Antibody Fv variants against a KTSC domain-containing protein

The target was a KTSC domain-containing protein from Pseudomonadota: MDRYKNLSGQSNVVAYELAQGSISVEFASGTYRTYVYDSNRPGPVMVAELQRLAVAGRGLNSYISSVVKSNFSRKY

The starting Fv, with its heavy chain (HC) and light chain (LC) each numbered sequentially, was: VH: QITLKESGPTLVKPTQTLTLTCTFSGFSLDDTGVVMSWIRQPPGKALEWLASILLSGLQLYNPSLKSRLTVTKDTSKNQVVLTMTNMDPVDTATYYCARLKTGNLDYWGQGTLVTVSS VL: DIQMTQSPSSLSTSVGDRVTITCRASQDISNKLAWYQQKPGKAPKLLIYDASTRQSGVASRFSGSGSGTDFTFTISSLQPEDVATYFCQQYYTLPLTFGQGTKLEIK

Predicted structure:
Amino acid sequence: MDRYKNLSGQSNVVAYELAQGSISVEFASGTYRTYVYDSNRPGPVMVAELQRLAVAGRGLNSYISSVVKSNFSRKY
Amino acid sequence: QITLKESGPTLVKPTQTLTLTCTFSGFSLDDTGVVMSWIRQPPGKALEWLASILLSGLQLYNPSLKSRLTVTKDTSKNQVVLTMTNMDPVDTATYYCARLKTGNLDYWGQGTLVTVSS
Amino acid sequence: DIQMTQSPSSLSTSVGDRVTITCRASQDISNKLAWYQQKPGKAPKLLIYDASTRQSGVASRFSGSGSGTDFTFTISSLQPEDVATYFCQQYYTLPLTFGQGTKLEIK
Repeated sequence: MDRYKNLSGQSNVVAYELAQGSISVEFASGTYRTYVYDSNRPGPVMVAELQRLAVAGRGLNSYISSVVKSNFSRKY
Repeated sequence: QITLKESGPTLVKPTQTLTLTCTFSGFSLDDTGVVMSWIRQPPGKALEWLASILLSGLQLYNPSLKSRLTVTKDTSKNQVVLTMTNMDPVDTATYYCARLKTGNLDYWGQGTLVTVSS
Repeated sequence: DIQMTQSPSSLSTSVGDRVTITCRASQDISNKLAWYQQKPGKAPKLLIYDASTRQSGVASRFSGSGSGTDFTFTISSLQPEDVATYFCQQYYTLPLTFGQGTKLEIK
């Protein structure tokens, strides 16, 4: 996994892993730490935005909480 | 009351650049999860997705046309703009803007027929 | 790219009949399929998404089923206002792709 830059300093996201058509996101706290977003959930358009925000280091957690919400494929 | 409306030229010559504007109301690009898309339909043929643009400015293009397309937005005016270069008679089609939700297109403009002929 | 193949390409039937249209994807698309109605000279209208979920405001005679590669769209009792072209669209992968359409007419 790659370290999330956390440019705001306020994000609960700590790391992410890019793959073709998917992204895994690791959070610092919560019952589940890793969430997988892919073509099935939330689909390729939102995965593309999740990947862009992860690389940018800003806005990833906000986009997840306000737009994607519970529309992930897996959590563990 | 969500509305979308396409505007721009209805006739262009081969090699010219097409610029179309979609103006929408009843929602904002600032609204959560809004994605605006351009789709075309040649007369009597299947619909073809061209491009989408997200609030972030992320641009997604059909790979078959990517070198000819640019999509931009003006969030303050509730507008998205499609530019397509090097127009050819085979590009004659009705061009639609539409709102995309996760991947399905829930609201469409009325469309504008663009004819490409010398 | 995922190809969407519809059958039949055209259909002529009577008011009150049950109409069935099929859509086949060239690969597994889960349930990421929508059905649209397009009346002559008009924009498409979303009827069904996620293969079987009816869009708000859509009449109950319209339904969809299927997952994976084979999908079915049904009109339980054809009405005169249902004369249109119907087409499917997959949104499992980019580019988004559409079926070629089924033109529905009344005898």

All structures and binding effects described here were predicted by computation, and none was measured.

The first trial was LC Leu94Lys, and the resulting complex was predicted to be far looser than that of the starting parent sequence. Leu94, in CDR-L3, had packed against target Pro44, whereas the lysine variant could not be placed reliably on the target. A charged side chain was probably a poor partner for the nonpolar proline ring.

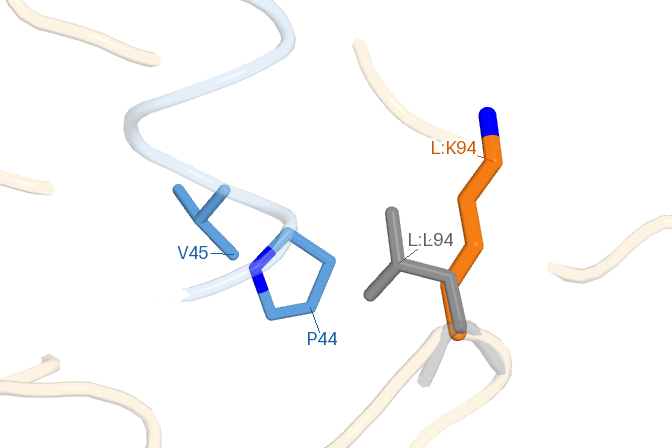
LC Leu94Lys is overlaid on the parent pose, with the old side chain in gray, the new one in orange, and target Pro44 and Val45 in blue. Here and below, any dashes link polar atoms that lie close in one sampled model; only those that persist from model to model count as bonds in the text.

LC Tyr91Lys was evaluated next, and this binder was predicted to bind far more weakly than the parent sequence. Tyr91, also in CDR-L3, had only grazed target Pro44, yet with lysine no dependable binding geometry emerged. So marginal a contact did not explain the loss, although the aromatic ring may have supported the shape of the loop.

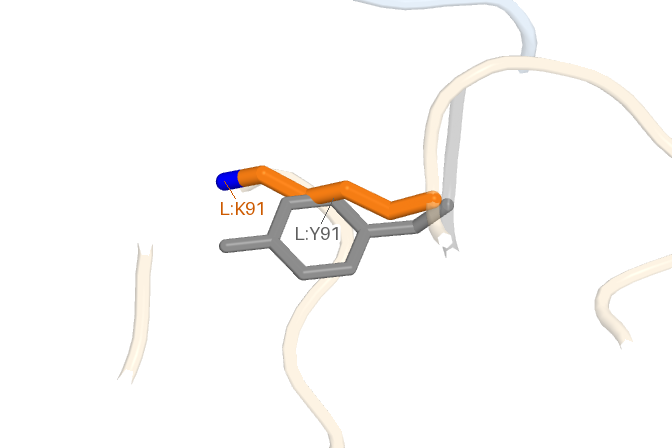
LC Tyr91Lys is overlaid on the parent pose, with no target residue near enough to draw.

With HC Val35Tyr, predicted affinity was greatly diminished versus the parent sequence. Val35, in CDR-H1, had rested against target Val45, pairing small hydrophobic side chains. The tyrosine variant had no well-defined position on the target, possibly because its much larger ring did not fit the space that valine had occupied.

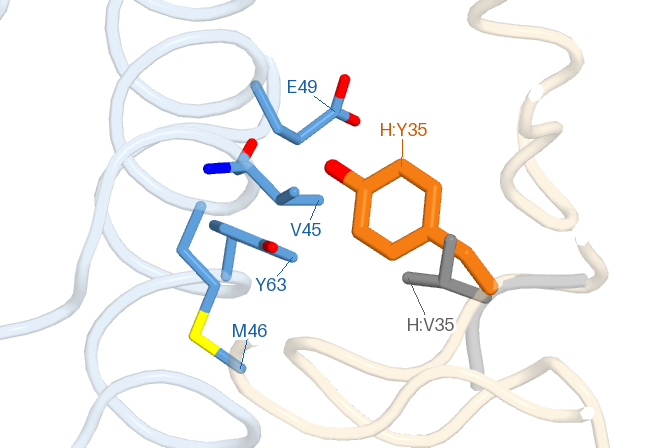
HC Val35Tyr is overlaid on the parent pose beside target Val45, Met46, Glu49 and Tyr63.

Computed affinity for the target after HC Thr32Pro was greatly improved. Thr32, in CDR-H1, had made no lasting contact with the target, and proline only brushed the helical target residues Ser66 and Val67. That light touch hardly accounted for the size of the gain. Because proline restricts the backbone, it may have held the loop in a shape suited to binding. The substitution was carried forward.

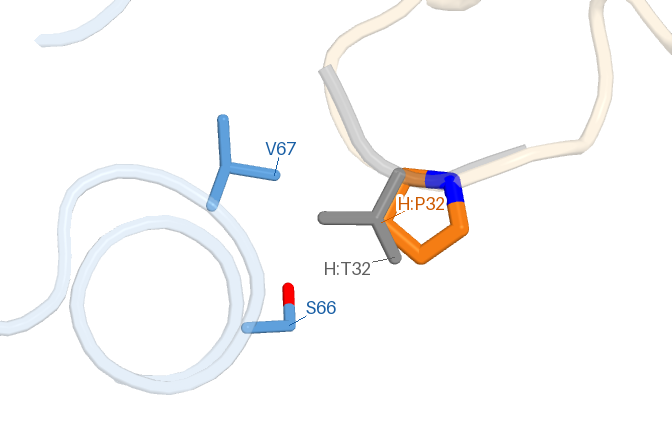
HC Thr32Pro is shown with target Ser66 and Val67.

The complex formed by the target and the binder bearing LC Lys32Gly was predicted to be far looser than with the parent sequence. Lys32, in CDR-L1, had lain against target Asn40 and hydrogen-bonded to its backbone. Glycine, having no side chain, kept no consistent contact, which probably cost the light chain an anchor on this target loop.

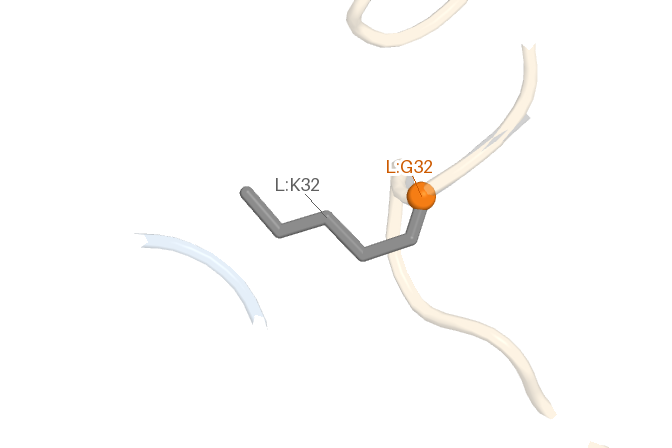
LC Lys32Gly is shown with the parent binder overlaid on the variant's pose and no target residue within drawing range.

When LC Leu96Phe was evaluated, the binder was predicted to bind more strongly than the parent sequence. Leu96, in CDR-L3, had not engaged the target consistently, while phenylalanine packed against target Pro44 and Val45. The larger ring appeared to bridge a gap to this hydrophobic patch at the start of a target helix. Phe96 joined HC Pro32 in the parent sequence.

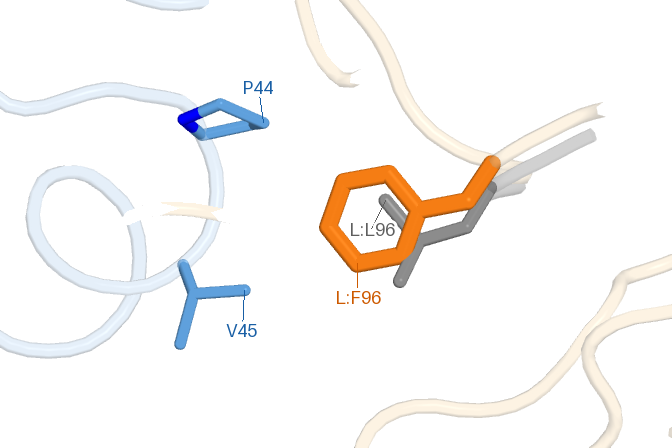
LC Leu96Phe is shown with target Pro44 and Val45.

LC Lys32Gln left predicted affinity greatly diminished versus the parent sequence. Like lysine, glutamine packed against target Asn40 and hydrogen-bonded to its backbone, and it also bonded to the Asn40 side chain. These contacts did not explain the loss. The positive charge or longer reach of lysine may have mattered in a way that a neutral amide could not replace.

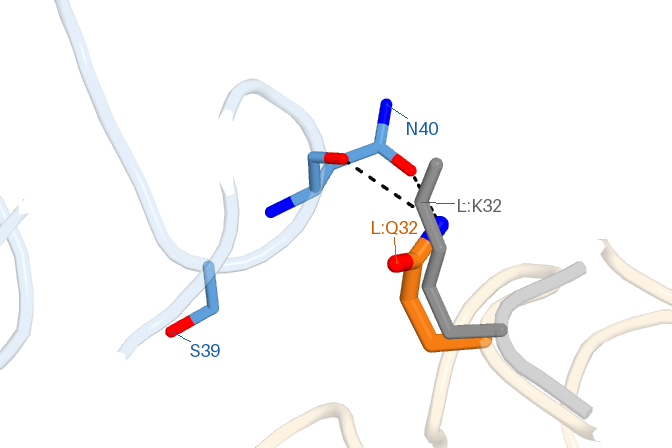
LC Lys32Gln is shown with target Ser39 and Asn40.

Modelled affinity for the target after LC Lys32Thr was sharply reduced. The packing and backbone hydrogen bond between lysine and target Asn40 gave way to glancing contact with target Ser39 and Asn40. Elsewhere, HC Ser56 lost a hydrogen bond that it made to target Arg52 in the parent. As with glycine and glutamine, the result suggested that this position needed a long, positively charged side chain.

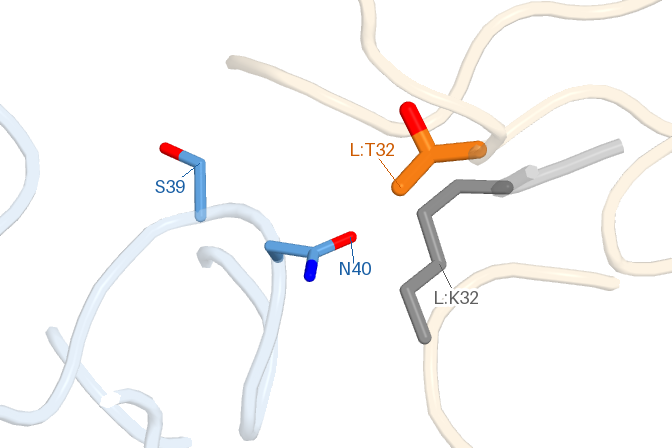
LC Lys32Thr is shown with target Ser39 and Asn40.

The complex with the binder bearing HC Thr102Gly was predicted to be about as tight as with the parent sequence. Thr102, in CDR-H3, had skimmed target Pro42, Gly43 and Asn71. Glycine gave up those contacts, and LC Phe96 stopped packing against target Pro44, so none of them appeared to contribute much. The parent sequence kept threonine.

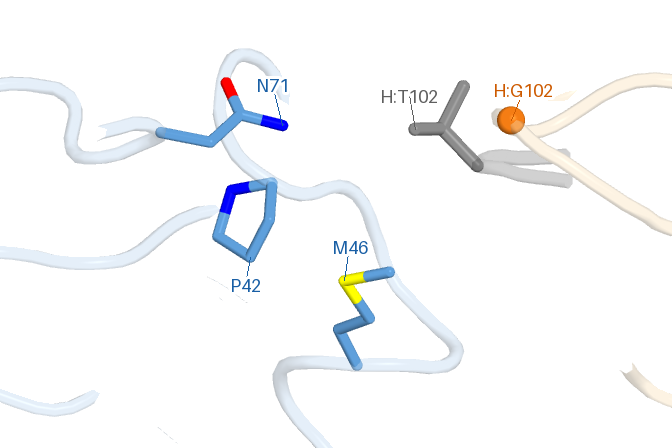
HC Thr102Gly is shown with target Pro42, Met46 and Asn71.

The next trial evaluated LC Leu94Val, which was expected to bind far more weakly than the parent sequence. The binder shifted on the target, and valine met target Ala48 where leucine had met Pro44. HC Leu60 gained packing against target Ala48, and LC Lys32 gained packing against target Ser39 and a hydrogen bond to the Asn40 side chain. However, HC Leu54 came away from target Glu49, and HC Ser56 lost its hydrogen bonds to target Glu49 and Arg52. The shorter, beta-branched side chain seemed to have reseated the Fv at the expense of CDR-H2.

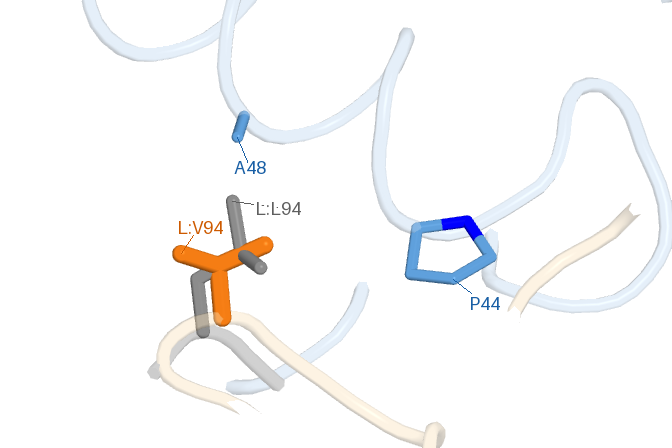
LC Leu94Val is shown with target Pro44 and Ala48, the parent binder overlaid on the variant's pose.

With HC Ser56Gly, computed affinity was diminished versus the parent sequence. Ser56, in CDR-H2, had hydrogen-bonded to target Glu49 and Arg52, which glycine only touched lightly. A hydroxyl can both donate and accept hydrogen bonds, so it suited these oppositely charged neighbours on the target helix, and its removal was the likely cause of the decline.

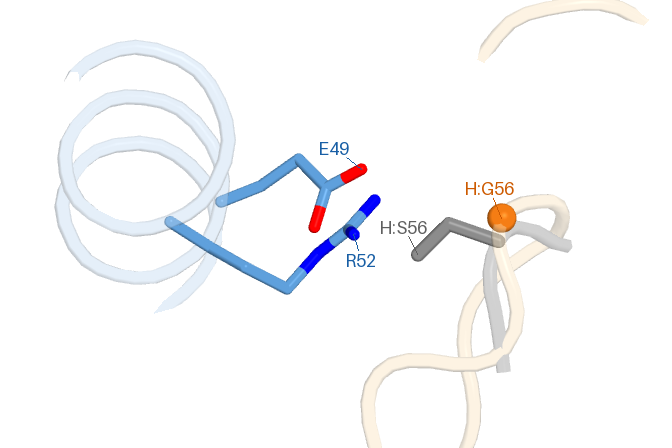
HC Ser56Gly is shown with target Glu49 and Arg52.

Predicted affinity for the target after HC Leu54Thr was reduced. Leu54, in CDR-H2, had packed against target Val45 and Glu49, and threonine replaced that packing with a hydrogen bond to Glu49. The new polar contact apparently did not repay the loss of hydrophobic cover over Val45, perhaps because polar groups must give up bonds to water in order to pair.

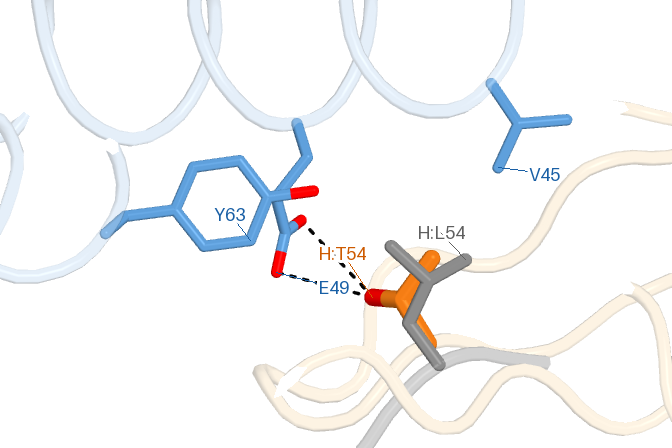
HC Leu54Thr is shown with target Val45, Glu49 and Tyr63.

The complex formed with HC Ser56Tyr was modelled as far looser than with the parent sequence. Tyrosine reached target Tyr63 and packed against it, but the serine's hydrogen bonds to target Glu49 and Arg52 were gone. HC Leu60 gained contact with target Ala48, while HC Leu100 lost its packing against target Val45. The bulky ring probably disturbed the surrounding fit as well as removing polar contacts, consistent with a larger penalty than glycine had incurred.

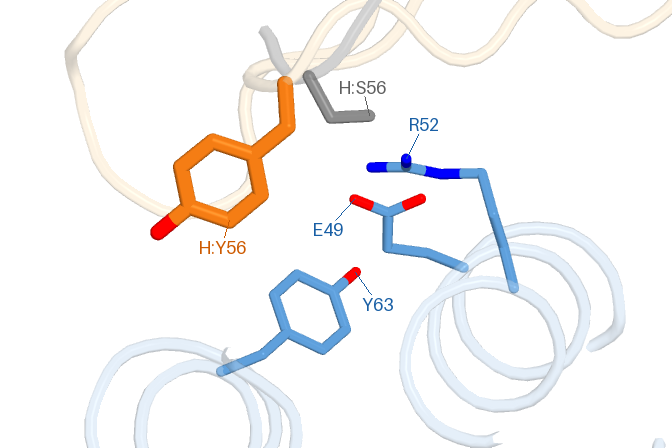
HC Ser56Tyr is shown with target Glu49, Arg52 and Tyr63.

LC Leu94Tyr was then evaluated, and this binder was predicted to bind far more weakly than the parent sequence. Leucine had sat against target Pro44, but no trustworthy arrangement of the complex was obtained with tyrosine. Taken with the lysine and valine variants, this suggested that the site required the size and shape of leucine as well as its nonpolar character.

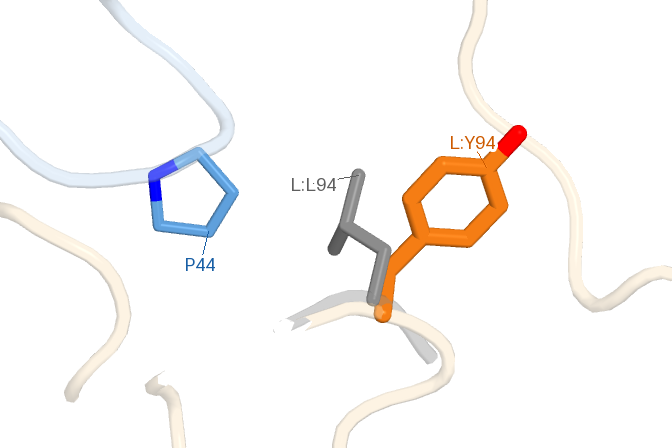
LC Leu94Tyr is shown with target Pro44.

HC Leu54Phe left modelled affinity greatly diminished versus the parent sequence. Phenylalanine packed against target Val45 and Glu49, as leucine had. HC Leu60 gained contact with target Ala48, and LC Phe96 lost its packing against target Pro44. These modest changes did not explain so large a drop, though a rigid, flat ring may have fitted the helix surface less comfortably than leucine.

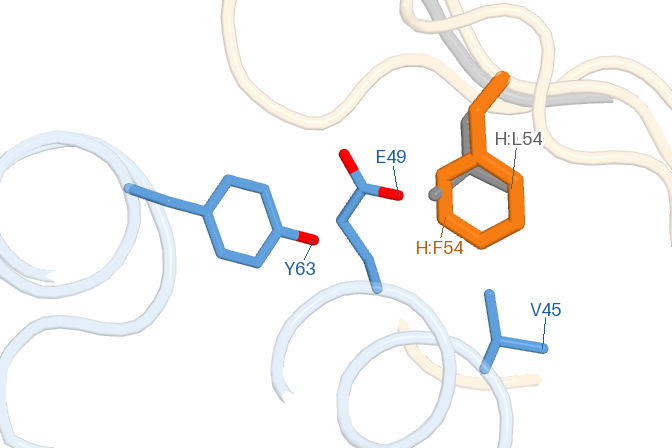
HC Leu54Phe is shown with target Val45, Glu49 and Tyr63.

Predicted affinity for the target after HC Gly103Asn was improved. Gly103, in CDR-H3, had made no persistent contact, whereas asparagine hydrogen-bonded to the backbone of target Pro42. A side-chain amide is a natural donor for a loop carbonyl, and this bond probably supplied the gain, even though LC Phe96 no longer packed against target Pro44. The substitution was carried forward.

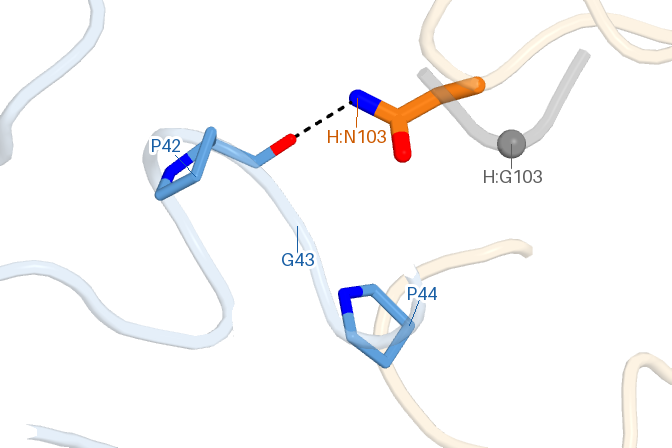
HC Gly103Asn is shown with target Pro42, Gly43 and Pro44.

The complex with the binder bearing HC Leu55Ala was expected to be about as tight as with the parent sequence. Although position 55 lay between the contacting CDR-H2 residues Leu54 and Ser56, neither leucine nor alanine engaged the target steadily, which probably explained the tolerance. Leucine was retained.

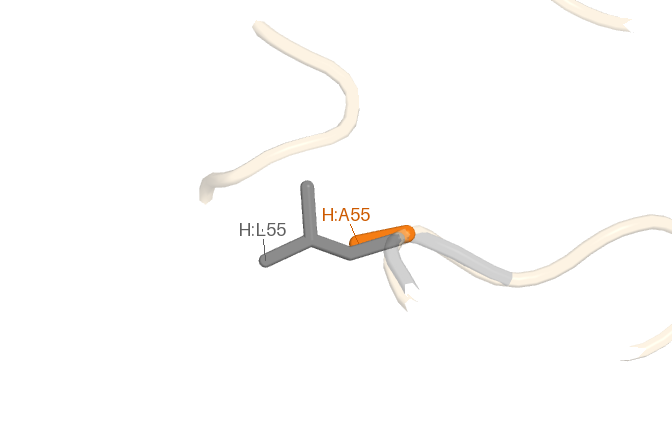
HC Leu55Ala is shown with no target residue near enough to draw.

On evaluation, LC Arg54Leu was predicted to bind about as strongly as the parent sequence. This CDR-L2 position had no stable contact with the target before or after the substitution, so its charge appeared to matter little. The substitution was not adopted.

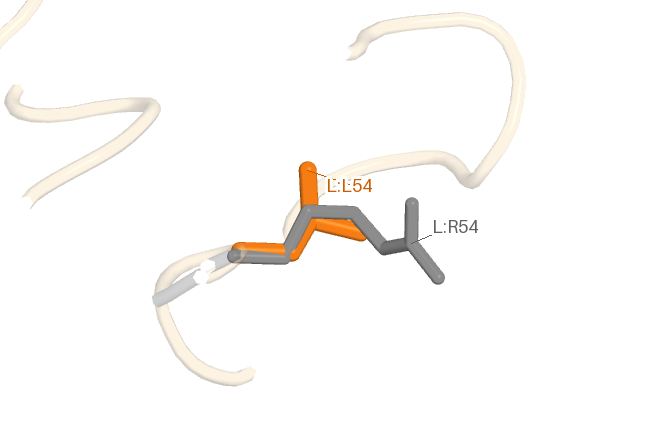
LC Arg54Leu is shown with no target residue within drawing range.

The best design overall combined HC Thr32Pro/Gly103Asn with LC Leu96Phe. It had a confidently modelled interface and was predicted to bind far more strongly than the starting Fv. Its sequence was: VH: QITLKESGPTLVKPTQTLTLTCTFSGFSLDDPGVVMSWIRQPPGKALEWLASILLSGLQLYNPSLKSRLTVTKDTSKNQVVLTMTNMDPVDTATYYCARLKTNNLDYWGQGTLVTVSS VL: DIQMTQSPSSLSTSVGDRVTITCRASQDISNKLAWYQQKPGKAPKLLIYDASTRQSGVASRFSGSGSGTDFTFTISSLQPEDVATYFCQQYYTLPFTFGQGTKLEIK

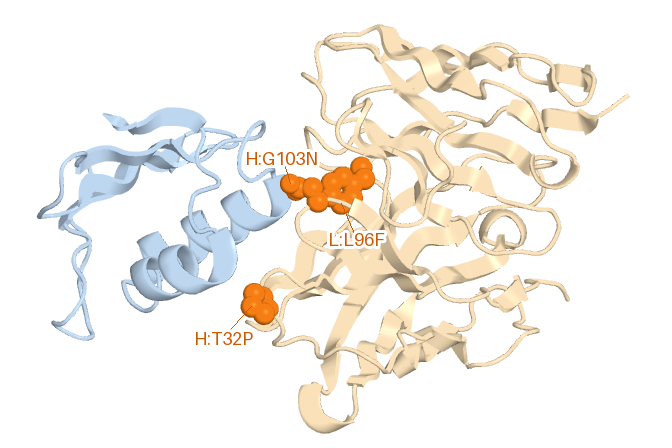
The whole final complex is shown with the target in pale blue, the binder in pale orange, and the side chains of HC Pro32, HC Asn103 and LC Phe96 as orange spheres.

The predictions favored a binder that surrounded target Pro44 and Val45 with closely fitted hydrophobic side chains. HC Val35, Leu54, Leu60 and Leu100, together with LC Phe96, converged on target Val45, while LC Leu94 covered target Pro44. Further along that helix, HC Leu58 lay against target Ala48, Glu49 and Arg52, and the small hydroxyl side chain of HC Ser56 bonded to the charged pair.

On the adjoining target loop, the predictions favored polar partners able to reach the backbone, namely lysine at LC 32 for target Asn40 and asparagine at HC 103 for target Pro42. LC Ser30 also bonded to target Asn40, and LC Tyr92 met target Ser39 through packing and a backbone hydrogen bond, although these positions, like HC 58, 60 and 100, were never varied. Proline at HC 32 and tyrosine at LC 91 were strongly preferred despite little direct contact, possibly for loop shape.

The predictions disfavored aromatic bulk at HC 35, 54 and 56 and at LC 94, where smaller residues already met the target, in contrast to LC 96, where a ring made new contact. They also disfavored lysine at LC 91 or 94, shorter side chains at HC 54, HC 56 or LC 94, and every tested replacement of LC Lys32, even one that added hydrogen bonding.